The target is holo-ACP synthase from Mycoplasmatota, and the sequence used may be one domain of it: MIGIDITKLSRFKNKTDAFLKKVLHPNELVLYNQLNNDEKIKFLATRWVIKEAIFKANNQKSSFSKLNIVKNKLKYWLIDNNEIIDHRFQISTSNDGDFVVAVVYLIDRR
The binder is a nanobody, numbered sequentially along the chain shown, and its starting sequence is: QVQLVESGGGLVQAGGSLRLSCAASGSIASIDYLGWYRQAPGKQRELVAAIISEDKTAYADSVKGRFTLSRDNAKNTVYLQMNSLKPEDTAVYYCNVVEKEAYWGQGTQVTVSS

The two are predicted to dock like this:
Amino acid sequence: MIGIDITKLSRFKNKTDAFLKKVLHPNELVLYNQLNNDEKIKFLATRWVIKEAIFKANNQKSSFSKLNIVKNKLKYWLIDNNEIIDHRFQISTSNDGDFVVAVVYLIDRR
Amino acid sequence: QVQLVESGGGLVQAGGSLRLSCAASGSIASIDYLGWYRQAPGKQRELVAAIISEDKTAYADSVKGRFTLSRDNAKNTVYLQMNSLKPEDTAVYYCNVVEKEAYWGQGTQVTVSS
């Protein structure tokens, strides 16, 4: 199953605390809060587009705030409820100018 | 695969300090996401402090200004300096590294008495 989503960074300027809590996992909020304004926009937009792509690949309506995405180097990983990497979700992103795109490949839904 | 071993926990009076160490069995120099979590009895594991890029460290609001995360790549070790400890800081502290897998240590107990 494959999901893809694209968004503009500029769409994520000046978001409310309520919006942040709906989109970001509590652990993601800790990281977000330490970023400068430009980094916050990119962080939020990137997490949003990954989670939209996960939803499209998984076709299950999950709360975005329950999805914990971590980045190491240029690779993104979904962390599951057992706090391990959910390797069923392979995540790739790209950005150019004001755009960010995410592709999610779900290897095994069961 | 990376093995992580936490140490430096113990019993300390409120207002005291502890330094936690996390020794890794392999190189951590190329790893951008590493840090410390804690879990109090009956509570969910929560992020305390994490290095999230070469120059960016995040702290939970409850520990900001009191805890300092650092790394020594030559020793493959991550540290958590905990100052002005409070009874609310009582928990098992876990070291975490994310590479191709999420690696966790066994945890070290920190108990802060009033």
All structures and outcomes here, contacts included, are computed by a structure prediction model, and no experiment has checked them.

Q: The first mutant is Y33M + I52M. In the starting nanobody, Y33 in CDR1 lies against the target's V70, and its backbone hydrogen-bonds to the target's N72. I52 in CDR2 rests on the target's L31. What happens when both become methionine?

A: The pair is predicted to strengthen binding, so M33 and M52 are carried forward in the best design so far. M33 now sits against L31 instead of V70 and N72, while M52 covers L31, Q34 and L35. A likely reason is that long, flexible, nonpolar side chains suit this largely greasy stretch of the target's helix, though the two replacements are not separated here.

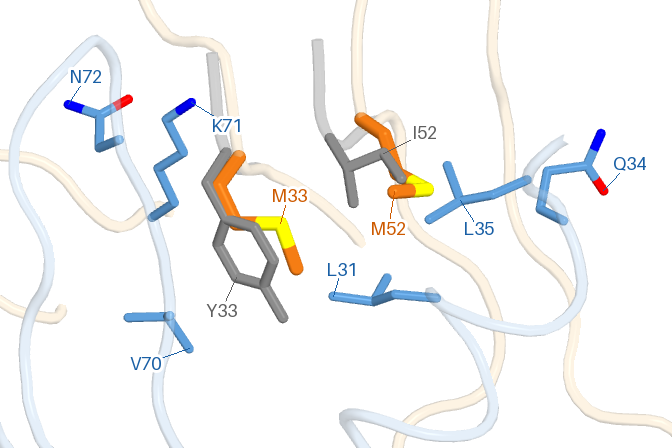
Close-up of Y33M + I52M near target residues L31, Q34, L35, V70, K71 and N72, with the old side chains gray, the new ones orange and the target's residues blue. Dashes in these pictures mark polar contacts in a single prediction; the text goes by what most predictions agree on, which may be fewer bonds.

Q: Next comes E99D + E101R, both in CDR3. The backbone of E99 hydrogen-bonds to the target's W77. E101 hydrogen-bonds to the target's H87 and also rests against it. One replacement shortens an acid; the other reverses a charge. Does the mutant gain?

A: Predicted affinity decreases, and both glutamates stay. D99 does form a salt bridge with the target's K73, but R101 only grazes I85 and H87. The new salt bridge seems not to repay what is lost at W77 and H87, although the mutant cannot show which replacement does the harm.

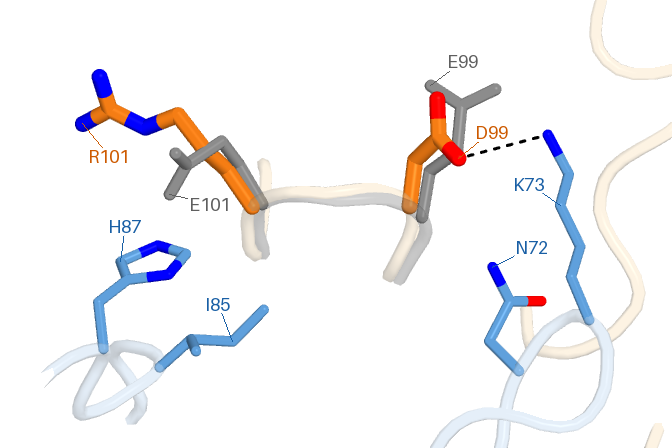
Close-up of E99D + E101R with target residues N72, K73, I85 and H87.

Q: V98 sits in CDR3, and in the best design so far its backbone hydrogen-bonds to the target's N72. The mutant V98S swaps its nonpolar side chain for a small polar one. Does the side chain matter if the backbone does the bonding?

A: It appears to, since V98S is disfavored by the calculation and V98 is retained. S98 keeps the backbone hydrogen bond to N72, yet contacts elsewhere disappear: the backbone bond from S30 to K73, and D32's backbone bond to N72 and its contact with K73. The loss of nonpolar surface at position 98 may be what loosens this edge of the interface.

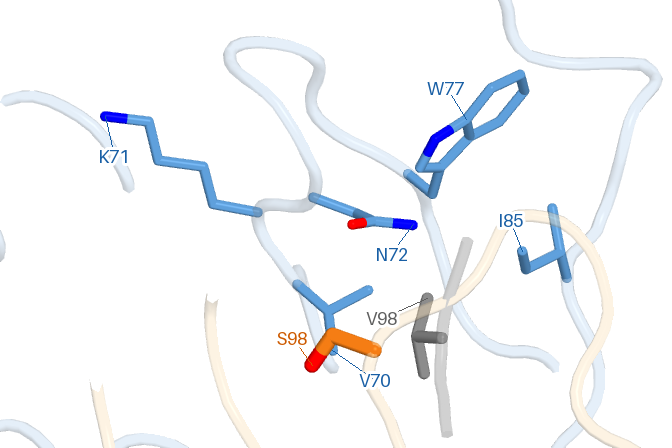
Close-up of V98S with target residues V70, K71, N72, W77 and I85.

Q: T57, in CDR2, makes only a glancing contact with the target's Q34. What does the mutant T57H, with its larger ring, do there?

A: Predicted affinity is about the same, so T57 remains. H57 also just brushes Q34. A side chain with so little contact before and after probably has little to offer either way.

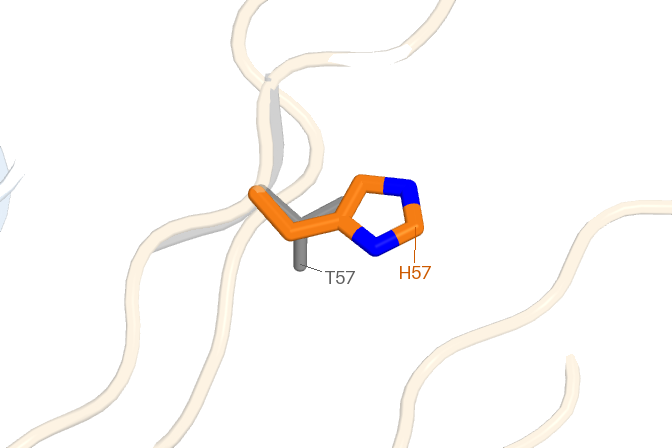
Close-up of T57H, where no target residue is close enough to be drawn.

Q: D32 in CDR1 is busy: its backbone hydrogen-bonds to the target's N72, its side chain hydrogen-bonds to the backbone of K73, and it also lies against K73. E101 in CDR3 still holds H87. What does the mutant D32S + E101M do to these polar contacts?

A: It is predicted to weaken binding, and neither replacement is kept. S32 retains a hydrogen bond to N72 but loses K73, while M101 merely skims I85 and H87. The backbone bond from S30 to K73 goes too. Serine has no negative charge to offer the lysine, which may explain part of the loss; the share due to E101M is unknown.

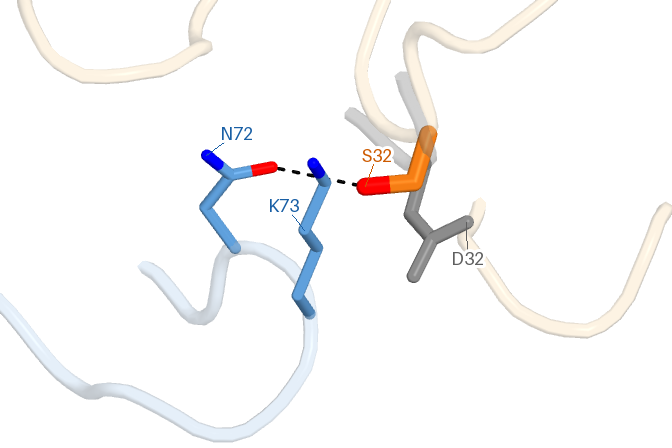
Close-up of D32S with target residues N72 and K73.

Q: A50 and Y59 both belong to CDR2 and both touch the target lightly, A50 at L31 and Y59 at V30. The mutant A50E + Y59R puts an acid and a base in their places. Can two charged residues settle here?

A: The calculation strongly disfavors it, and A50 and Y59 stay. The model no longer places the nanobody on the target with any confidence, so there are no new contacts to interpret. Charge set beside the nonpolar V30 and L31 is a plausible cause, but either replacement could be responsible.

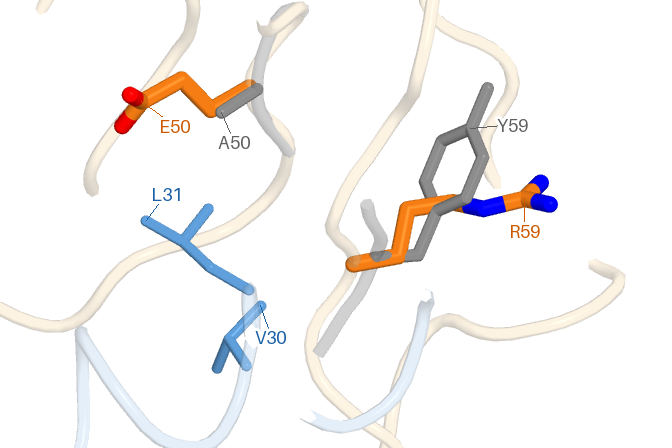
Close-up of A50E + Y59R, laid onto the earlier design's pose, with target residues V30 and L31.

Q: M52 in CDR2 spans the target's L31, Q34 and L35, and E101 in CDR3 bonds to and rests on H87. The mutant M52I + E101T restores the starting isoleucine at 52 and trims the acid at 101. How much do these two matter?

A: Together, a great deal: predicted affinity drops sharply, and M52 and E101 are kept. No dependable placement on the target survives, so the contacts cannot be compared. Both side chains become shorter, which may cost reach at two separate places, but the result does not divide the blame.

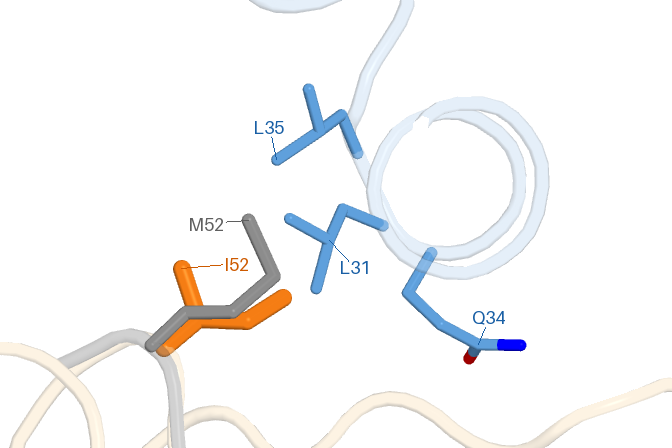
Close-up of M52I with target residues L31, Q34 and L35.

Q: A58, another CDR2 residue, fits against the target's V30, L31 and Q34. The mutant A58P makes one replacement, a rigid proline for a small alanine. Is there room for it?

A: This single replacement is predicted to weaken binding severely, so A58 remains. The predicted complex loses its reliable arrangement. Proline restricts the backbone as well as adding bulk, and either effect could upset a spot that alanine fills closely.

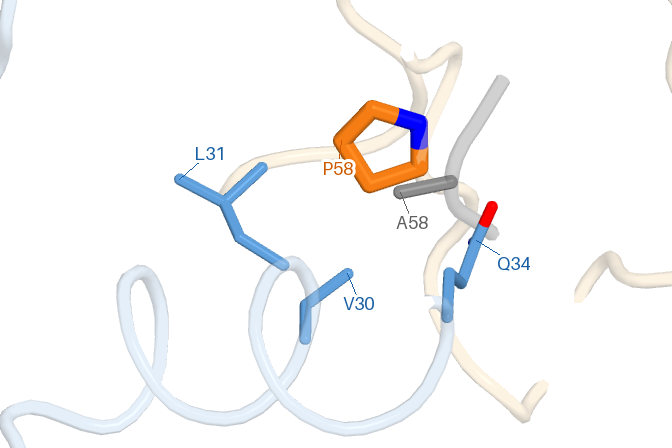
Close-up of A58P with target residues V30, L31 and Q34.

Q: S30, in CDR1, hydrogen-bonds to the target's K73 through its backbone. The mutant S30D adds a negative charge near that lysine. Does the charge help?

A: The calculation sees practically no difference, and S30 stays. D30 makes the same backbone hydrogen bond, with no salt bridge to K73 reported. Because the backbone makes the contact, the side chain probably has little influence.

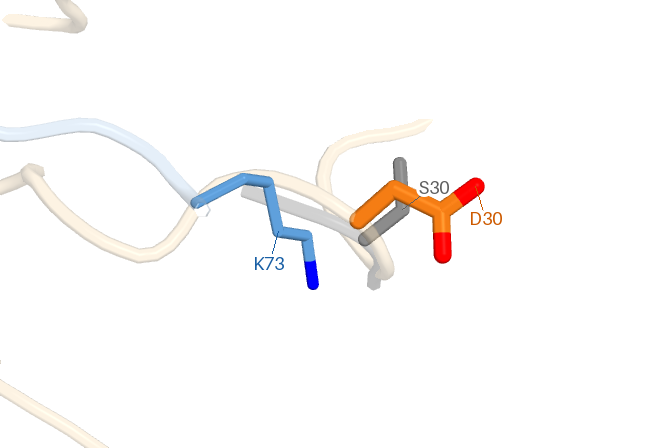
Close-up of S30D with target residue K73.

Q: Two neighbors in CDR1 change next, in the mutant I31L + D32F. I31 only skims the target's N72, whereas D32 bonds to N72 through its backbone and to the backbone of K73 through its side chain, and rests against K73 as well. Can an aromatic ring stand in for the acid?

A: Predicted affinity decreases, and I31 and D32 are retained. F32 still lies against K73 but makes neither hydrogen bond, and L31 settles on nothing. S30's backbone bond to K73 and E101's contact with H87 are also lost. Phenylalanine lacks the charge and polarity of aspartate, a likely handicap beside a lysine, though I31L may contribute.

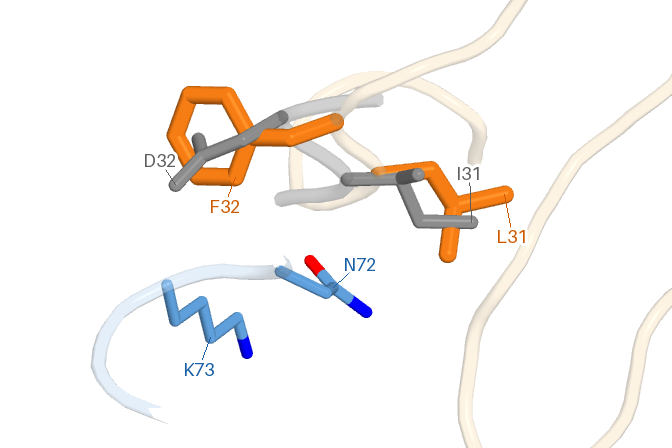
Close-up of I31L + D32F with target residues N72 and K73.

Q: Back at S30, whose backbone bonds to the target's K73, the mutant is now S30F. Does a large aromatic side chain in CDR1 find something to hold?

A: Predicted affinity hardly moves, so S30 stays in place. F30 keeps the backbone hydrogen bond to K73 and adds no other contact. As with aspartate here, the side chain seems to matter little while the backbone does the work.

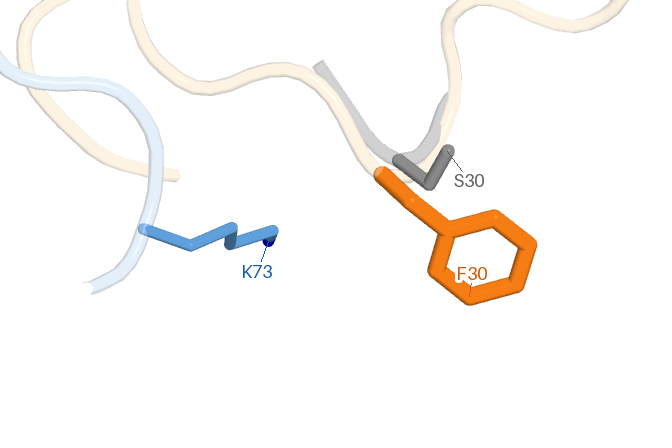
Close-up of S30F with target residue K73.

Q: The mutant S30Y + M52S joins two loops. S30 in CDR1 contributes its backbone bond to the target's K73, and M52 in CDR2 lies across L31, Q34 and L35. What follows when one side chain grows and the other shrinks?

A: The mutant is predicted to weaken binding, and both replacements are dropped. Y30 preserves the backbone bond to K73, but S52 holds on to nothing, and D32 no longer rests against K73. Serine is too small and polar to replace methionine's nonpolar cover, which probably accounts for much of the loss, though S30Y is not tested alone.

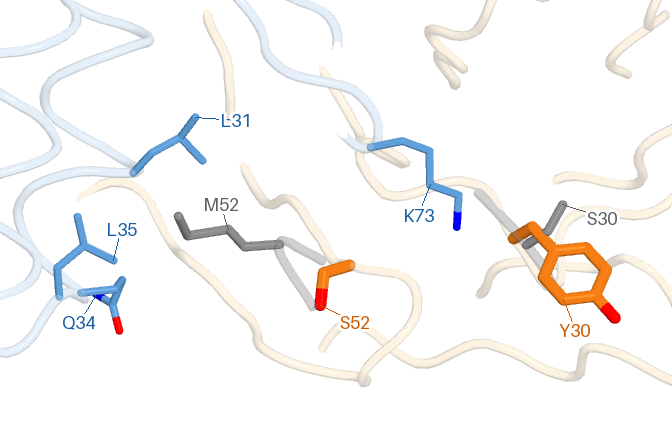
Close-up of S30Y + M52S with target residues L31, Q34, L35 and K73.

Q: In CDR3, V98 offers a backbone hydrogen bond to the target's N72, and E101 both bonds to H87 and rests on it. The mutant V98I + E101N enlarges one side chain and removes the charge of the other. Where does the balance fall?

A: Roughly level: predicted affinity stays about the same, and V98 and E101 are kept. I98 lies against V70 but gives up the backbone bond to N72, while N101 keeps its hydrogen bond to H87 without the broader contact. Gains and losses may simply offset each other.

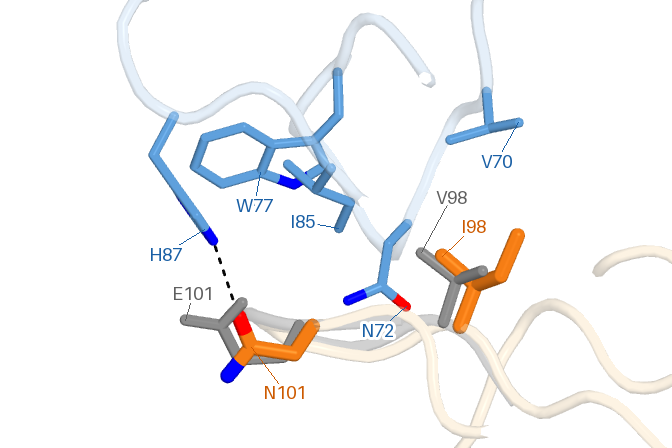
Close-up of V98I + E101N with target residues V70, N72, W77, I85 and H87.

Q: The mutant V98Y changes only position 98 in CDR3, where V98 has its backbone bond to the target's N72. How does a large aromatic side chain fare?

A: V98Y is favored by the calculation, and Y98 joins M33 and M52 in the best design so far. Y98 keeps the backbone bond to N72 and reaches V70, I79 and I85. The likely reason is that its large aromatic ring covers nonpolar target surface that valine leaves open.

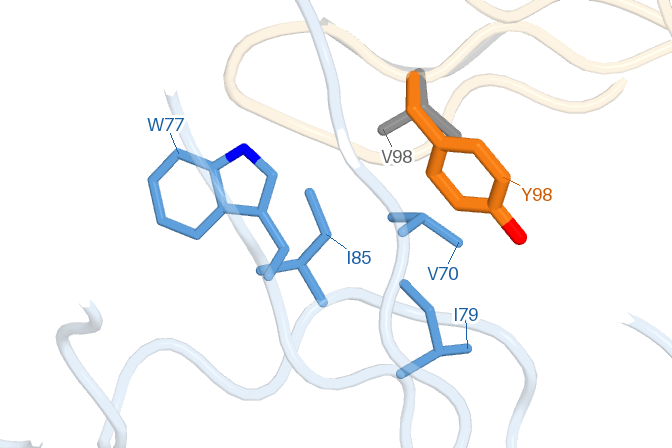
Close-up of V98Y with target residues V70, W77, I79 and I85.

Q: Next is the mutant I31N + Y98N. I31 in CDR1 grazes the target's N72; Y98 in CDR3 covers V70, I79 and I85 and bonds to N72 through its backbone. Can asparagine serve at both positions?

A: Predicted affinity falls steeply, so I31 and Y98 remain. N98 retains the backbone bond to N72 but none of the nonpolar contacts, and N31 finds no lasting partner. Backbone bonds from D32 to N72, E99 to W77 and K100 to H87 vanish as well. A small polar side chain cannot replace tyrosine's nonpolar contact, a probable factor, though I31N is changed at the same time.

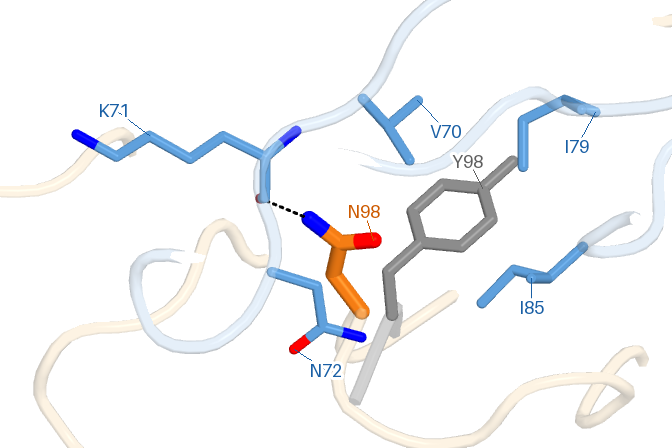
Close-up of Y98N with target residues V70, K71, N72, I79 and I85.

Q: A58 in CDR2 still nestles against the target's V30, L31 and Q34. The mutant A58Y puts a large aromatic residue there. Does the extra surface pay?

A: No; the calculation disfavors it heavily, and A58 is kept. The model cannot settle on a trustworthy complex. Tyrosine is probably too bulky for this close contact, even beside nonpolar neighbors.

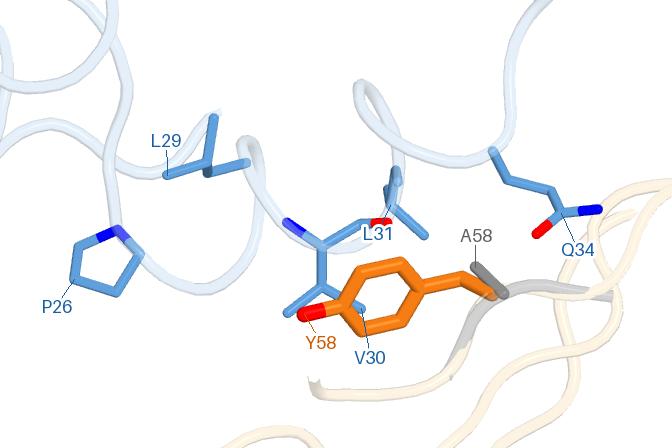
Close-up of A58Y, laid onto the earlier design's pose, with target residues P26, L29, V30, L31 and Q34.

Q: M33 in CDR1 rests on the target's L31. The mutant M33I keeps the side chain nonpolar but makes it shorter and branched. Is being greasy enough?

A: Apparently not, as M33I is predicted to weaken binding and M33 stays. I33 only grazes L31 and K71, although D32 gains a contact with N72. The shorter side chain probably covers L31 less well.

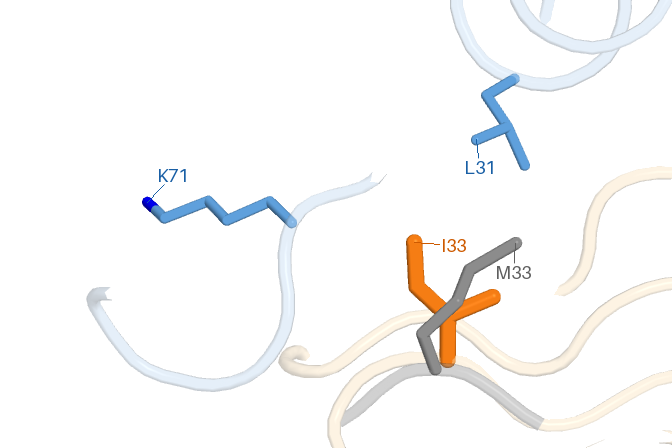
Close-up of M33I with target residues L31 and K71.

Q: The mutant I31R + T57D brings in two charges. I31 in CDR1 skims the target's N72, and T57 in CDR2 now has a backbone hydrogen bond to Q34. What do a base and an acid do at these lightly engaged positions?

A: Predicted affinity increases, and R31 and D57 enter the best design so far. Yet R31 holds no lasting contact, D57 only keeps the backbone bond to Q34, and D32 loses its hydrogen bonds to N72 and to the backbone of K73. The contacts do not explain the gain, nor show which replacement brings it.

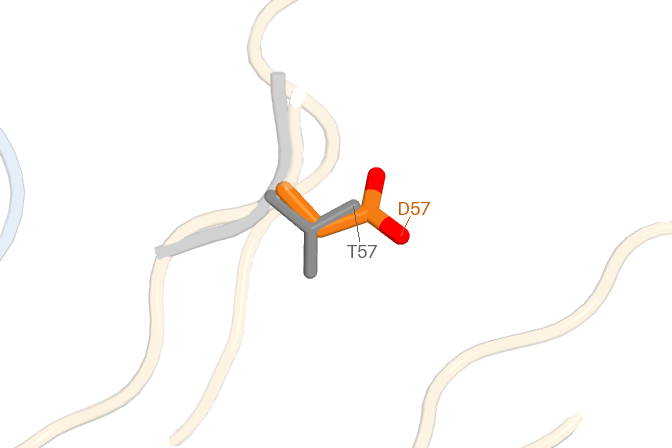
Close-up of T57D, where no target residue is close enough to be drawn.

Q: The mutant R31I + E99N returns position 31 in CDR1 to isoleucine and changes an acid to its uncharged relative in CDR3. R31 has no stable partner on the target, while E99 hydrogen-bonds to W77 through its backbone. What do the two do together?

A: They are predicted to strengthen binding, so I31 and N99 are carried forward, alongside D57. N99 hydrogen-bonds to the target's N72, and I31 grazes that same residue. D32 recovers its bonds to N72 and the backbone of K73 and also lies against N72. In exchange, M52 leaves L35 and Y98 gives up its backbone bond to N72. Polar N99 seems a good match for polar N72, but the benefit cannot be assigned to it alone.

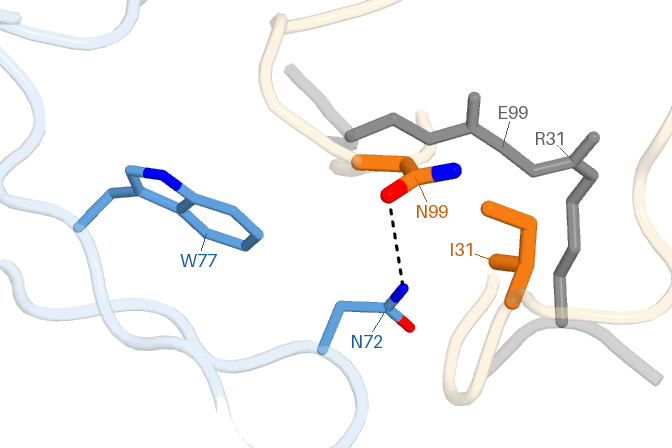
Close-up of R31I + E99N with target residues N72 and W77.

This last mutant is the overall best, and its predicted affinity is far higher than that of the starting nanobody. It differs from the start by Y33M, I52M, T57D, V98Y and E99N, and its sequence is: QVQLVESGGGLVQAGGSLRLSCAASGSIASIDMLGWYRQAPGKQRELVAAIMSEDKDAYADSVKGRFTLSRDNAKNTVYLQMNSLKPEDTAVYYCNVYNKEAYWGQGTQVTVSS

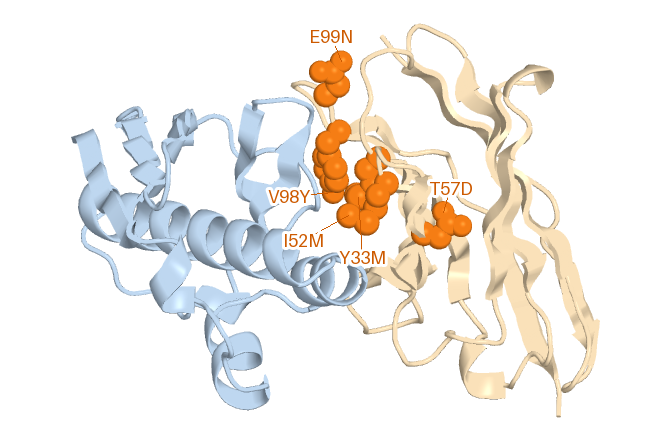
The whole final complex, with the target pale blue, the binder pale orange and the side chains that differ from the start shown as orange spheres.

What does this target want from a binder? The predictions favor a nonpolar surface against the helix residues V30 and L31. Binder position 33 favors methionine over isoleucine. Position 52 also seems to want methionine's reach, though its isoleucine and serine mutants each carry a second replacement. Position 58 wants to stay small: both proline and tyrosine are strongly disfavored. Charges at positions 50 and 59 are best avoided together, since they were never separated.

Against V70, I79 and I85, position 98 favors a large aromatic side chain. Tyrosine gains on its own and serine loses on its own; isoleucine and asparagine were tried only with partners.

Around N72 and K73, the predictions favor polar contacts. Aspartate at 32 looks worth keeping, since it meets both residues and its serine and phenylalanine mutants do worse, each with a partner. Asparagine at 99 looks promising beside N72, with the same reservation. At H87, glutamate at 101 is the safer choice; arginine, methionine and threonine all appear in weaker mutants, while asparagine in a pair roughly breaks even.

Some positions ask for less. At 30 the backbone makes the contact, and aspartate or phenylalanine changes little. At 57 histidine is neutral, and aspartate arrives in a favored pair for reasons the contacts leave open. Other contacts, such as the salt bridge from the binder's K56 to the target's E39 and the framework contacts of L47 and W104, are present in the predicted final complex but were never altered, so their importance remains untested.